# Reshaping a nanobody against a surface-adhesin protein E-like target

Our target was a surface-adhesin protein E-like domain-containing protein from unclassified Rhodocyclales.

Target sequence: MRKAILMVLLTAMCSRAMADWVAIDDASYGRTYVNPGTISKSGELVKVWELIDLKQSREHEGKSFFSFTSEVEYDCVRKTFQVLNTAGLTEHMAKGEVIAGGAGPRQWRPVTGGTAAERSWRFVCGKK

Starting nanobody: QVQLVESGGGLVQPGGSLRLSCAASGFTFSDYTMSWVRQAPGEGFEWVSSISTDGTIDDGDSAKGRFTTSRDDAKNTLYLQMSNLQPEDTGVYYCATGLKFGDYYLVLSWGQGTQVTVSS

In silico complex, binder last:
Amino acid sequence: MRKAILMVLLTAMCSRAMADWVAIDDASYGRTYVNPGTISKSGELVKVWELIDLKQSREHEGKSFFSFTSEVEYDCVRKTFQVLNTAGLTEHMAKGEVIAGGAGPRQWRPVTGGTAAERSWRFVCGKK
Amino acid sequence: QVQLVESGGGLVQPGGSLRLSCAASGFTFSDYTMSWVRQAPGEGFEWVSSISTDGTIDDGDSAKGRFTTSRDDAKNTLYLQMSNLQPEDTGVYYCATGLKFGDYYLVLSWGQGTQVTVSS
């Protein structure tokens, strides 16, 4: 009984430790990460959670956020993407409370060379 | 409290023009990217345009060559000048405030929308 409970707790802690963010870009506003553990493939489409860890906080309705996450969908063939959901968080690296965000306009846009979106697209779509 | 109130919608004939306004309050308007988003009946949302804090405009495909987005930070107002309107431009037009980081847009708040109807 106690060993089974302990193994469940250890499994949960190992799962959290495996939820690593991989850096893909570093810009003046912040560092962009992808979470490989969130990659979900459906045909030519790939969903992934991305994170921007801000170098400078932003405010929303009297509260500061220091990072924001995005659920992004890539079309690996057409080289396009859309943002499905976003959230602003009160601490760095997607920690703390969600204080801003929502569904964005779901509009497919080109993945442009030299951008964080291109680096993420290459990462999640297995491109060079 | 953040408030975004769109106005200026209405019924117009094809080829006509409309100017939409979005009055903003409850936040420092000049610190935010402002966007126009529309939804046609029975369709999903379509991004129309954004205007960044430095005045840089990013138009969607449907807006290029016909729509002009501007902002007046002193009046806390976002504008959309629409010309040569066609029936496919019919929909509810929403004002949105947010932040843009590279290619990503974090939506913070939406307005209630204003109806644009272009009848053929």
């Amino acid at each position: 009984m106690r060993k089974a409970i302990l193994m469940v707790l250890l499994t949960a802690m190992c799962s959290r430790a495996m939820a690593d963010w991989v850096a893909i870009d570093d810009a003046s506003y912040g560092r962009t990460y992808v979470n490989p553990g969130t990659i979900s493939k459906s045909g030519e489409l790939v969903k992934v959670w991305e994170l921007i860890d801000l170098k400078q906080s932003r405010e929303h309705e009297g509260k500061s956020f220091f990072s924001f996450t995005s659920e992004v969908e890539y079309d690996c063939v057409r080289k396009t993407f859309q943002v499905l959901n976003t959230a602003g968080l009160t601490e760095h690296m997607a920690k703390g409370e969600v204080i801003a965000g929502g569904a964005g306009p779901r509009q497919w846009r080109p993945v442009t060379g030299g951008t964080a979106a291109e680096r993420s697209w290459r990462f999640v779509c297995g491109k060079k | 409290q953040v408030q975004l109130v769109e106005s200026g919608g209405g019924l117009v004939q094809p080829g006509g023009s409309l100017r939409l306004s979005c009055a903003a309050s409850g936040f420092t308007f000049s610190d935010y990217t402002m966007s126009w988003v529309r939804q046609a009946p029975g369709e999903g949302f379509e991004w129309v345009s954004s205007i960044s804090t430095d005045g840089t405009i990013d138009d969607g495909d449907s807006a290029k060559g016909r729509f002009t987005t501007s902002r007046d930070d002193a009046k806390n107002t976002l504008y959309l000048q629409m010309s040569n309107l066609q029936p496919e431009d019919t929909g509810v037009y929403y004002c949105a405030t947010g932040l843009k980081f590279g290619d990503y847009y974090l939506v913070l708040s939406w307005g209630q929308g204003t109806q644009v109807t272009v009848s053929s």

Every structure and binding effect here was computed rather than measured, and would need confirming by experiment.

## 1. D58→E and D103→G

Numbering each chain sequentially, we began with two binder aspartates. D58, in CDR2, formed a salt bridge with target R109. D103, in CDR3, lay against target F81, T115 and A117 and hydrogen-bonded to T115.

Against the target, D58→E with D103→G made for an essentially unchanged binder in the prediction. Glutamate kept the salt bridge, while glycine only grazed the target, suggesting that the side chain at 103 was dispensable here. The starting design remained the current lead.

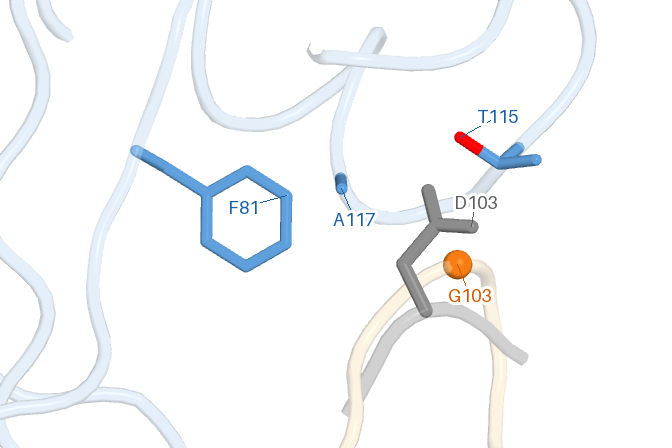
D103→G beside target F81, T115 and A117, with the old side chain gray, the new orange and target residues blue. Each close-up shows one of several predicted models, with close polar atoms joined by dashes; a bond that most other predictions lack is treated as absent in the text.

## 2. L99→T and G102→R

Binder L99 rested on target R58 and F65, and the backbone of binder G102 hydrogen-bonded to target Y29.

The way I saw it, L99→T with G102→R was a large loss for predicted binding. This candidate could not be placed reliably on the target, so there were no contacts to interpret. Arginine may have crowded the loop, but either change could have been responsible. Both were dropped.

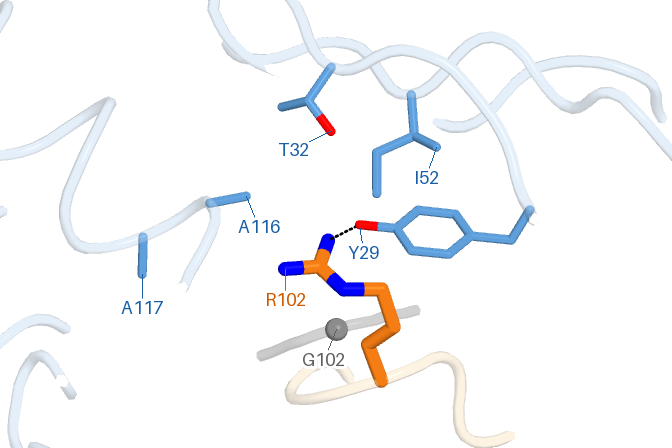
G102→R with target Y29, I52, A116 and A117.

## 3. Y104→N and L106→A

Binder Y104 hydrogen-bonded to target E50 and Y74 and nestled against I52, F68 and V72. Binder L106 covered target F65, F68, T86 and A87.

The thing to know about Y104→N with L106→A was that it weakened the modelled interaction. N104 reached only target I52, and A106 only F68 and T86. The smaller side chains probably left too much hydrophobic surface uncovered, and neither was kept.

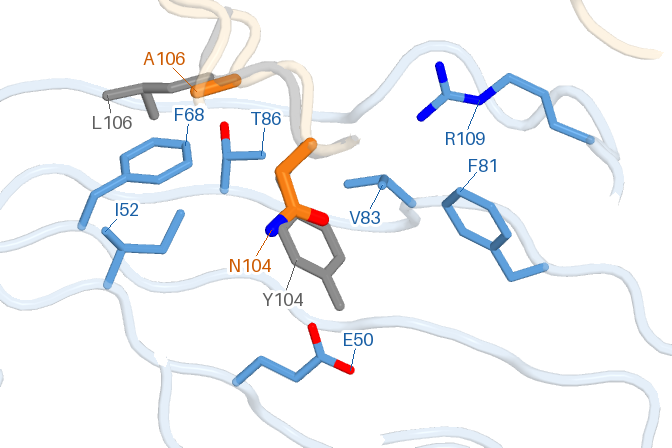
Y104→N and L106→A with target E50, I52, F68 and T86.

## 4. G102→M and D103→R

This candidate replaced binder G102, whose backbone bonded to target Y29, and its neighbor D103, which bonded to target T115.

Here's what G102→M with D103→R did to this binder: it lowered predicted affinity. M102 leaned on Y29. R103 formed a salt bridge with target E50 and a hydrogen bond with Y74, while binder Y104 lost its packing against E50 and its bond to Y74. Arginine may have competed for the tyrosine's partners. The current lead stood.

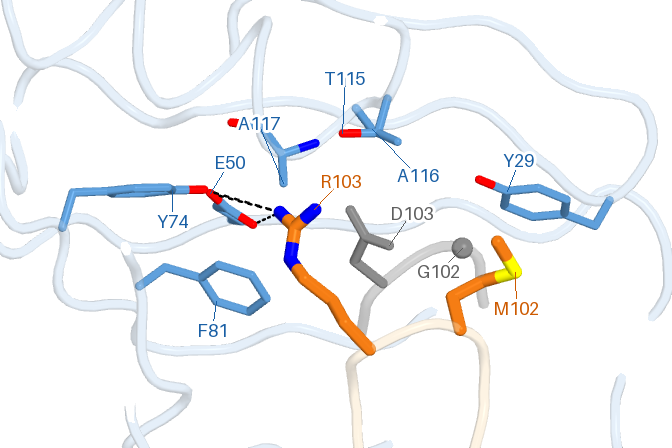
G102→M and D103→R with target Y29, E50, Y74 and T115.

## 5. D58→E and F101→Y

Binder D58 paired with target R109, and the ring of binder F101 sat among target Y29, L54 and F68.

There was reason to expect that D58→E with F101→Y made binding neither stronger nor weaker. Both new residues kept the old partners, so the added hydroxyl seemed tolerated without offering much. Neither change went forward.

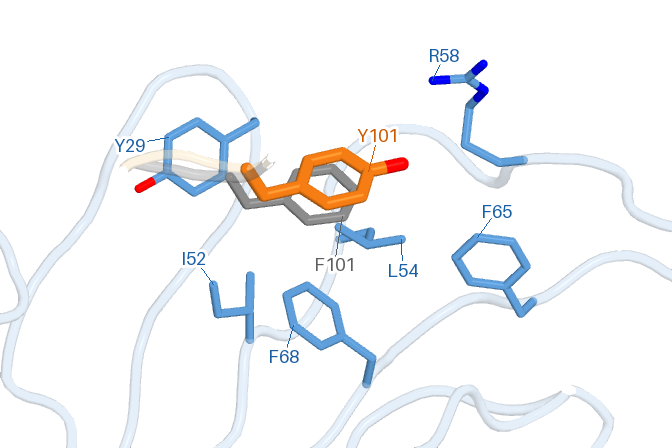
F101→Y with target Y29, L54 and F68.

## 6. D58→E

Here the binder's salt-bridge partner for target R109 was lengthened on its own.

Against the target, D58→E made for about the same binder, as computed. The bridge persisted, and apparently either acid could reach the flexible arginine. D58 stayed.

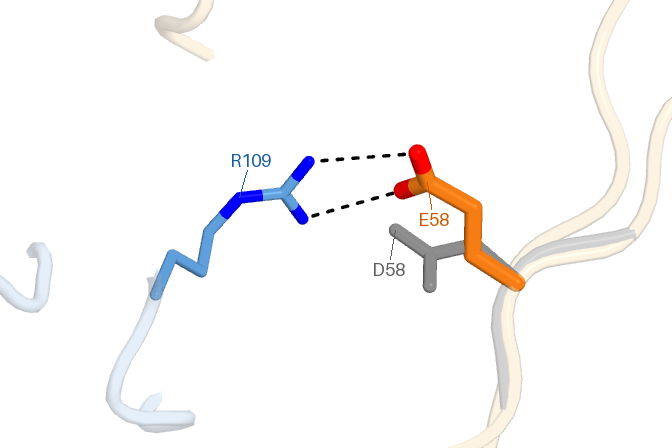
D58→E beside target R109, with the old binder laid onto the new pose.

## 7. L106→I and L108→I

Binder L106 spanned target F65, F68, T86 and A87, while binder L108 touched target H60.

As I read it, L106→I with L108→I was a non-event for predicted binding. I106 held only F68 and T86, but I108 added target F65, F68 and A100. Binder D103 also slipped away from target T115 and A117. Gains and losses plausibly cancelled, and the current lead kept its leucines.

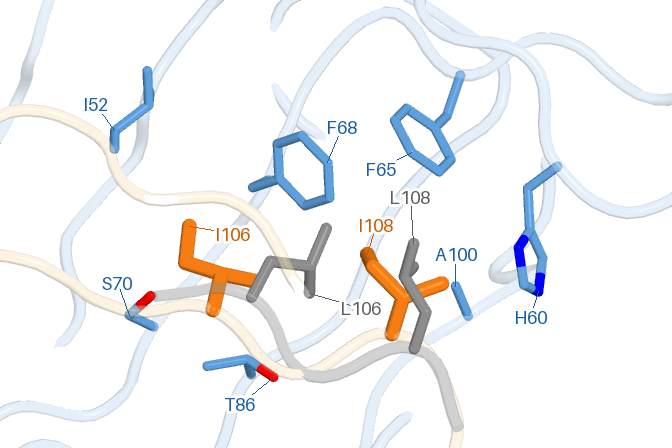
L106→I and L108→I with target H60, F65, F68 and T86.

## 8. D103→E and Y104→W

Binder D103 met target F81, T115 and A117. Next door, Y104 lay against target I52, F68 and V72, with hydrogen bonds to E50 and Y74.

The thing to know about D103→E with Y104→W was that it strengthened the predicted interaction. E103 preserved the aspartate's contacts. W104 gave up the hydrogen bonds and pressed against target I52, F68, F81, V83 and A117. My inference was that a broader ring suited this largely hydrophobic patch, although the changes were not separated. This candidate became the current lead.

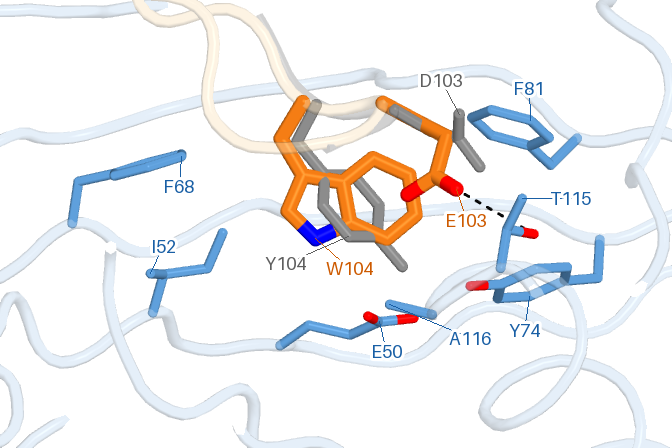
D103→E and Y104→W with target E50, I52, F68, F81 and T115.

## 9. Y32→F and L108→T

In the current lead, Y32 of CDR1 hydrogen-bonded to the backbone of target E59. Binder L108 touched target H60 and F65, with a backbone bond to H60.

Here's what Y32→F with L108→T did: it sharply lowered computed affinity. Lacking the hydroxyl, F32 merely brushed E59. T108 kept H60 but traded F65 for target A100. Both losses may have mattered, yet candidate 5 had shed the E59 bond without an overall penalty, so the contacts did not fully explain the drop. Both changes were discarded.

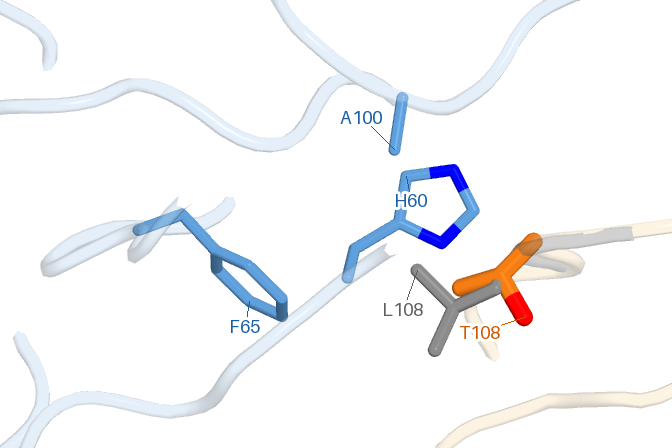
L108→T with target H60, F65 and A100.

## 10. D31→E and L106→H

Binder D31 made a backbone hydrogen bond with target R58, and binder L106 still covered target F65, F68, T86 and A87.

To my eye, D31→E with L106→H was a loss for modelled binding. E31 found no lasting partner, and H106 retained only F68. A polar ring was probably a poor match for this greasy surface, though the change at 31 may have contributed. The current lead held.

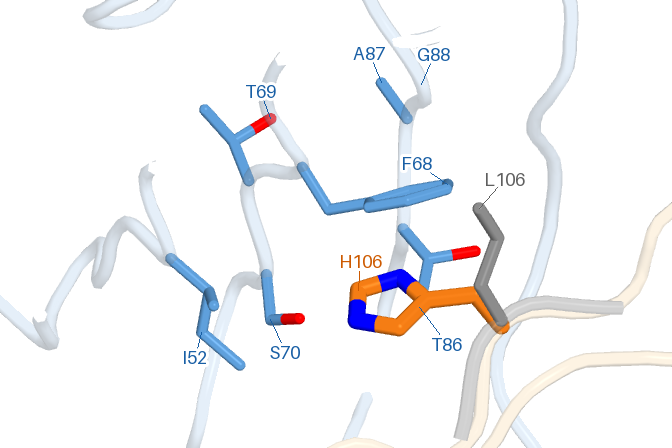
L106→H with target F68, T86 and A87.

## 11. L106→F

Now that same binder leucine, lying across target F65, F68, T86 and A87, was changed alone.

There was reason to expect that L106→F made binding weaker. The ring gained target I52 but left F65 and A87. Elsewhere, binder W47 lost its hold on target P105, and binder E103 its bond to target T115. The extra bulk may have shifted how the nanobody sat, and this candidate was set aside.

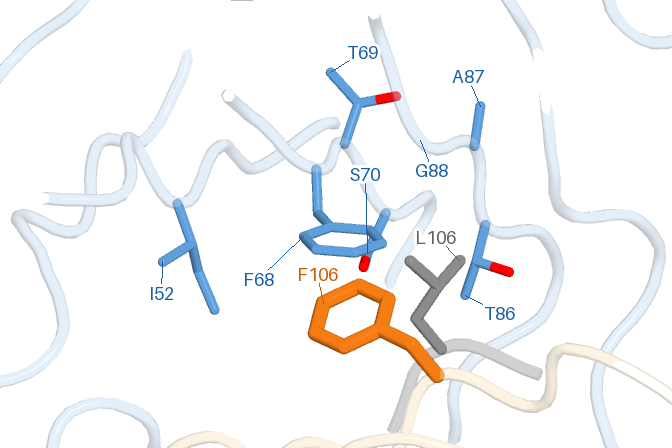
L106→F with target I52, F68, T86 and A87.

## 12. V107→L

In the current lead, V107 only skimmed target A100 and G101.

Against the target, V107→L made for a better predicted binder. Leucine settled onto P105 in a target loop, presumably because its longer side chain could reach the proline's nonpolar ring. Binder E103 lost touch with target F81, evidently an affordable loss. L107 joined the current lead.

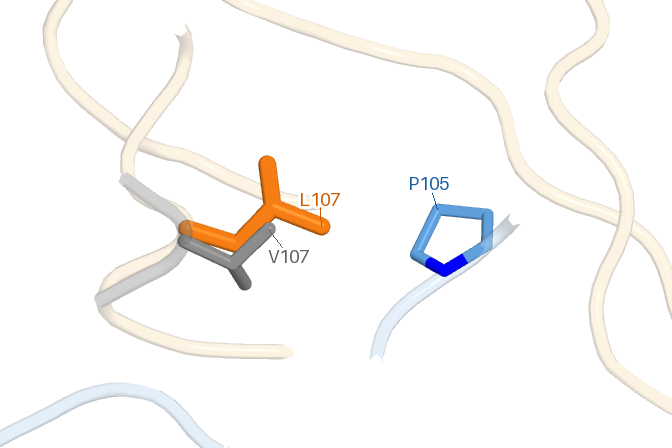
V107→L beside target P105.

## 13. F101→L

Binder F101 now lay among target Y29, L54, R58 and F68.

The thing to know about F101→L was that it weakened the computed interaction. Leucine kept most of those neighbors, losing R58 and gaining target I52. Since tyrosine had been tolerated, I suspected that a flat aromatic ring filled this site better than a smaller, branched chain. F101 stayed.

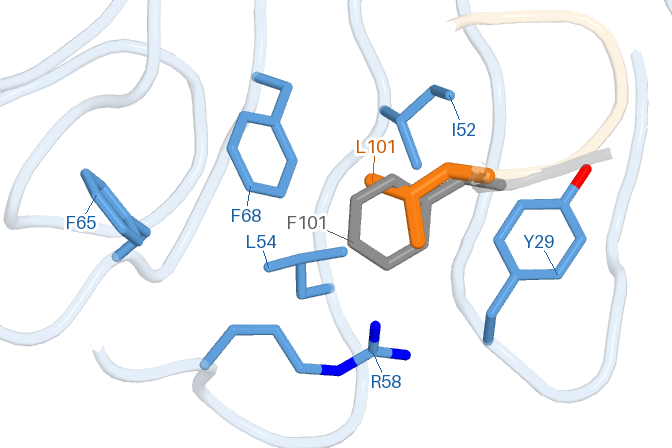
F101→L with target Y29, I52, L54, R58 and F68.

## 14. E103→D and W104→Y

This candidate restored two starting residues. Binder E103 bonded to target T115 and, through the backbone, R109. Binder W104 contacted target E50, I52, F68, V72, F81, V83 and A117.

Here's what E103→D with W104→Y did to this binder: it greatly lowered predicted affinity. D103 lost T115. Y104 recovered the hydrogen bonds to target E50 and Y74 but missed V72 and A117, and binder F45 and W110 came off target P105. The polar bonds apparently could not repay those losses. The current lead was unchanged.

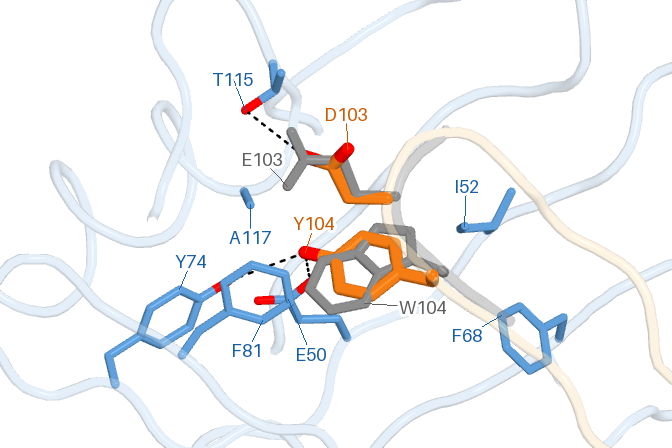
E103→D and W104→Y with target E50, Y74, T115 and A117.

## 15. L99→F and L106→F

Binder L99 rested on target R58 and F65, and binder L106 on target F65 and F68.

There was reason to expect that L99→F with L106→F made binding stronger. F99 lay against R58, and F106 against target I52, F68 and T86. Binder Y32 also gained target H60, and binder W47 reached target R109.

Remember that L106→F alone had fared worse. Aromatic rings often pair well with arginine, so F99 may have supplied the gain, or F99 or the recently added L107 may have helped F106 fit. Both changes entered the current lead.

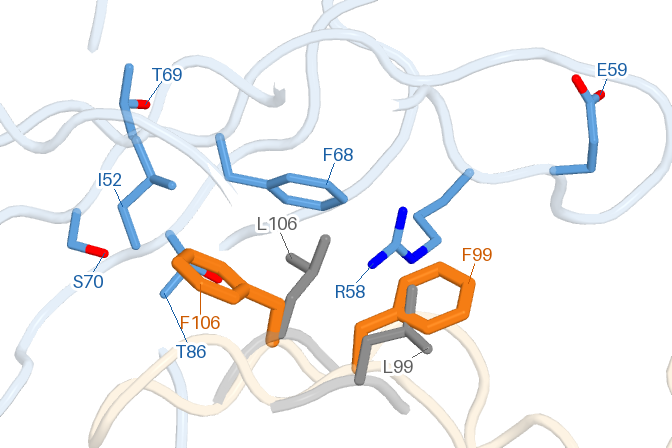
L99→F and L106→F with target I52, R58, F68 and T86.

## What this target wanted

The best design overall carried L99→F, D103→E, Y104→W, L106→F and V107→L. It was predicted to bind far better than the start, with a confidently modelled interface.

Final sequence: QVQLVESGGGLVQPGGSLRLSCAASGFTFSDYTMSWVRQAPGEGFEWVSSISTDGTIDDGDSAKGRFTTSRDDAKNTLYLQMSNLQPEDTGVYYCATGFKFGEWYFLLSWGQGTQVTVSS

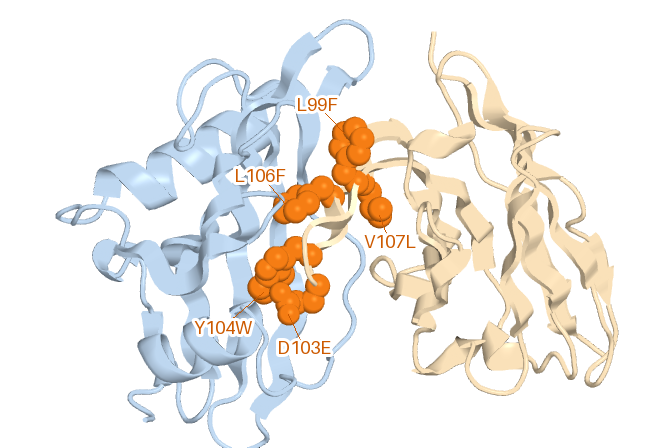
The whole final complex, with the target pale blue, the binder pale orange and side chains that differ from the start as orange spheres.

The predictions favored a CDR3 that spread large hydrophobic side chains across the target's strands. That meant an aromatic ring at binder 101, against target Y29, L54 and F68, and tryptophan at 104, against target I52, F81 and V83, accompanied by glutamate at 103. Leucine at 107 joined binder framework residues V37, F45, W47 and W110 around target P105. Phenylalanine at 106 was favored only in the company of F99 and L107. Binder Y32 and L108 held the stretch around target H60, while either acid served at binder 58.

The predictions argued against leucine at binder 101 and against installing F106 alone. On the less direct evidence of paired changes, they also discouraged bulky replacements for G102, small or polar residues at 99, 104, 106 and 108, and removing the hydroxyl of Y32.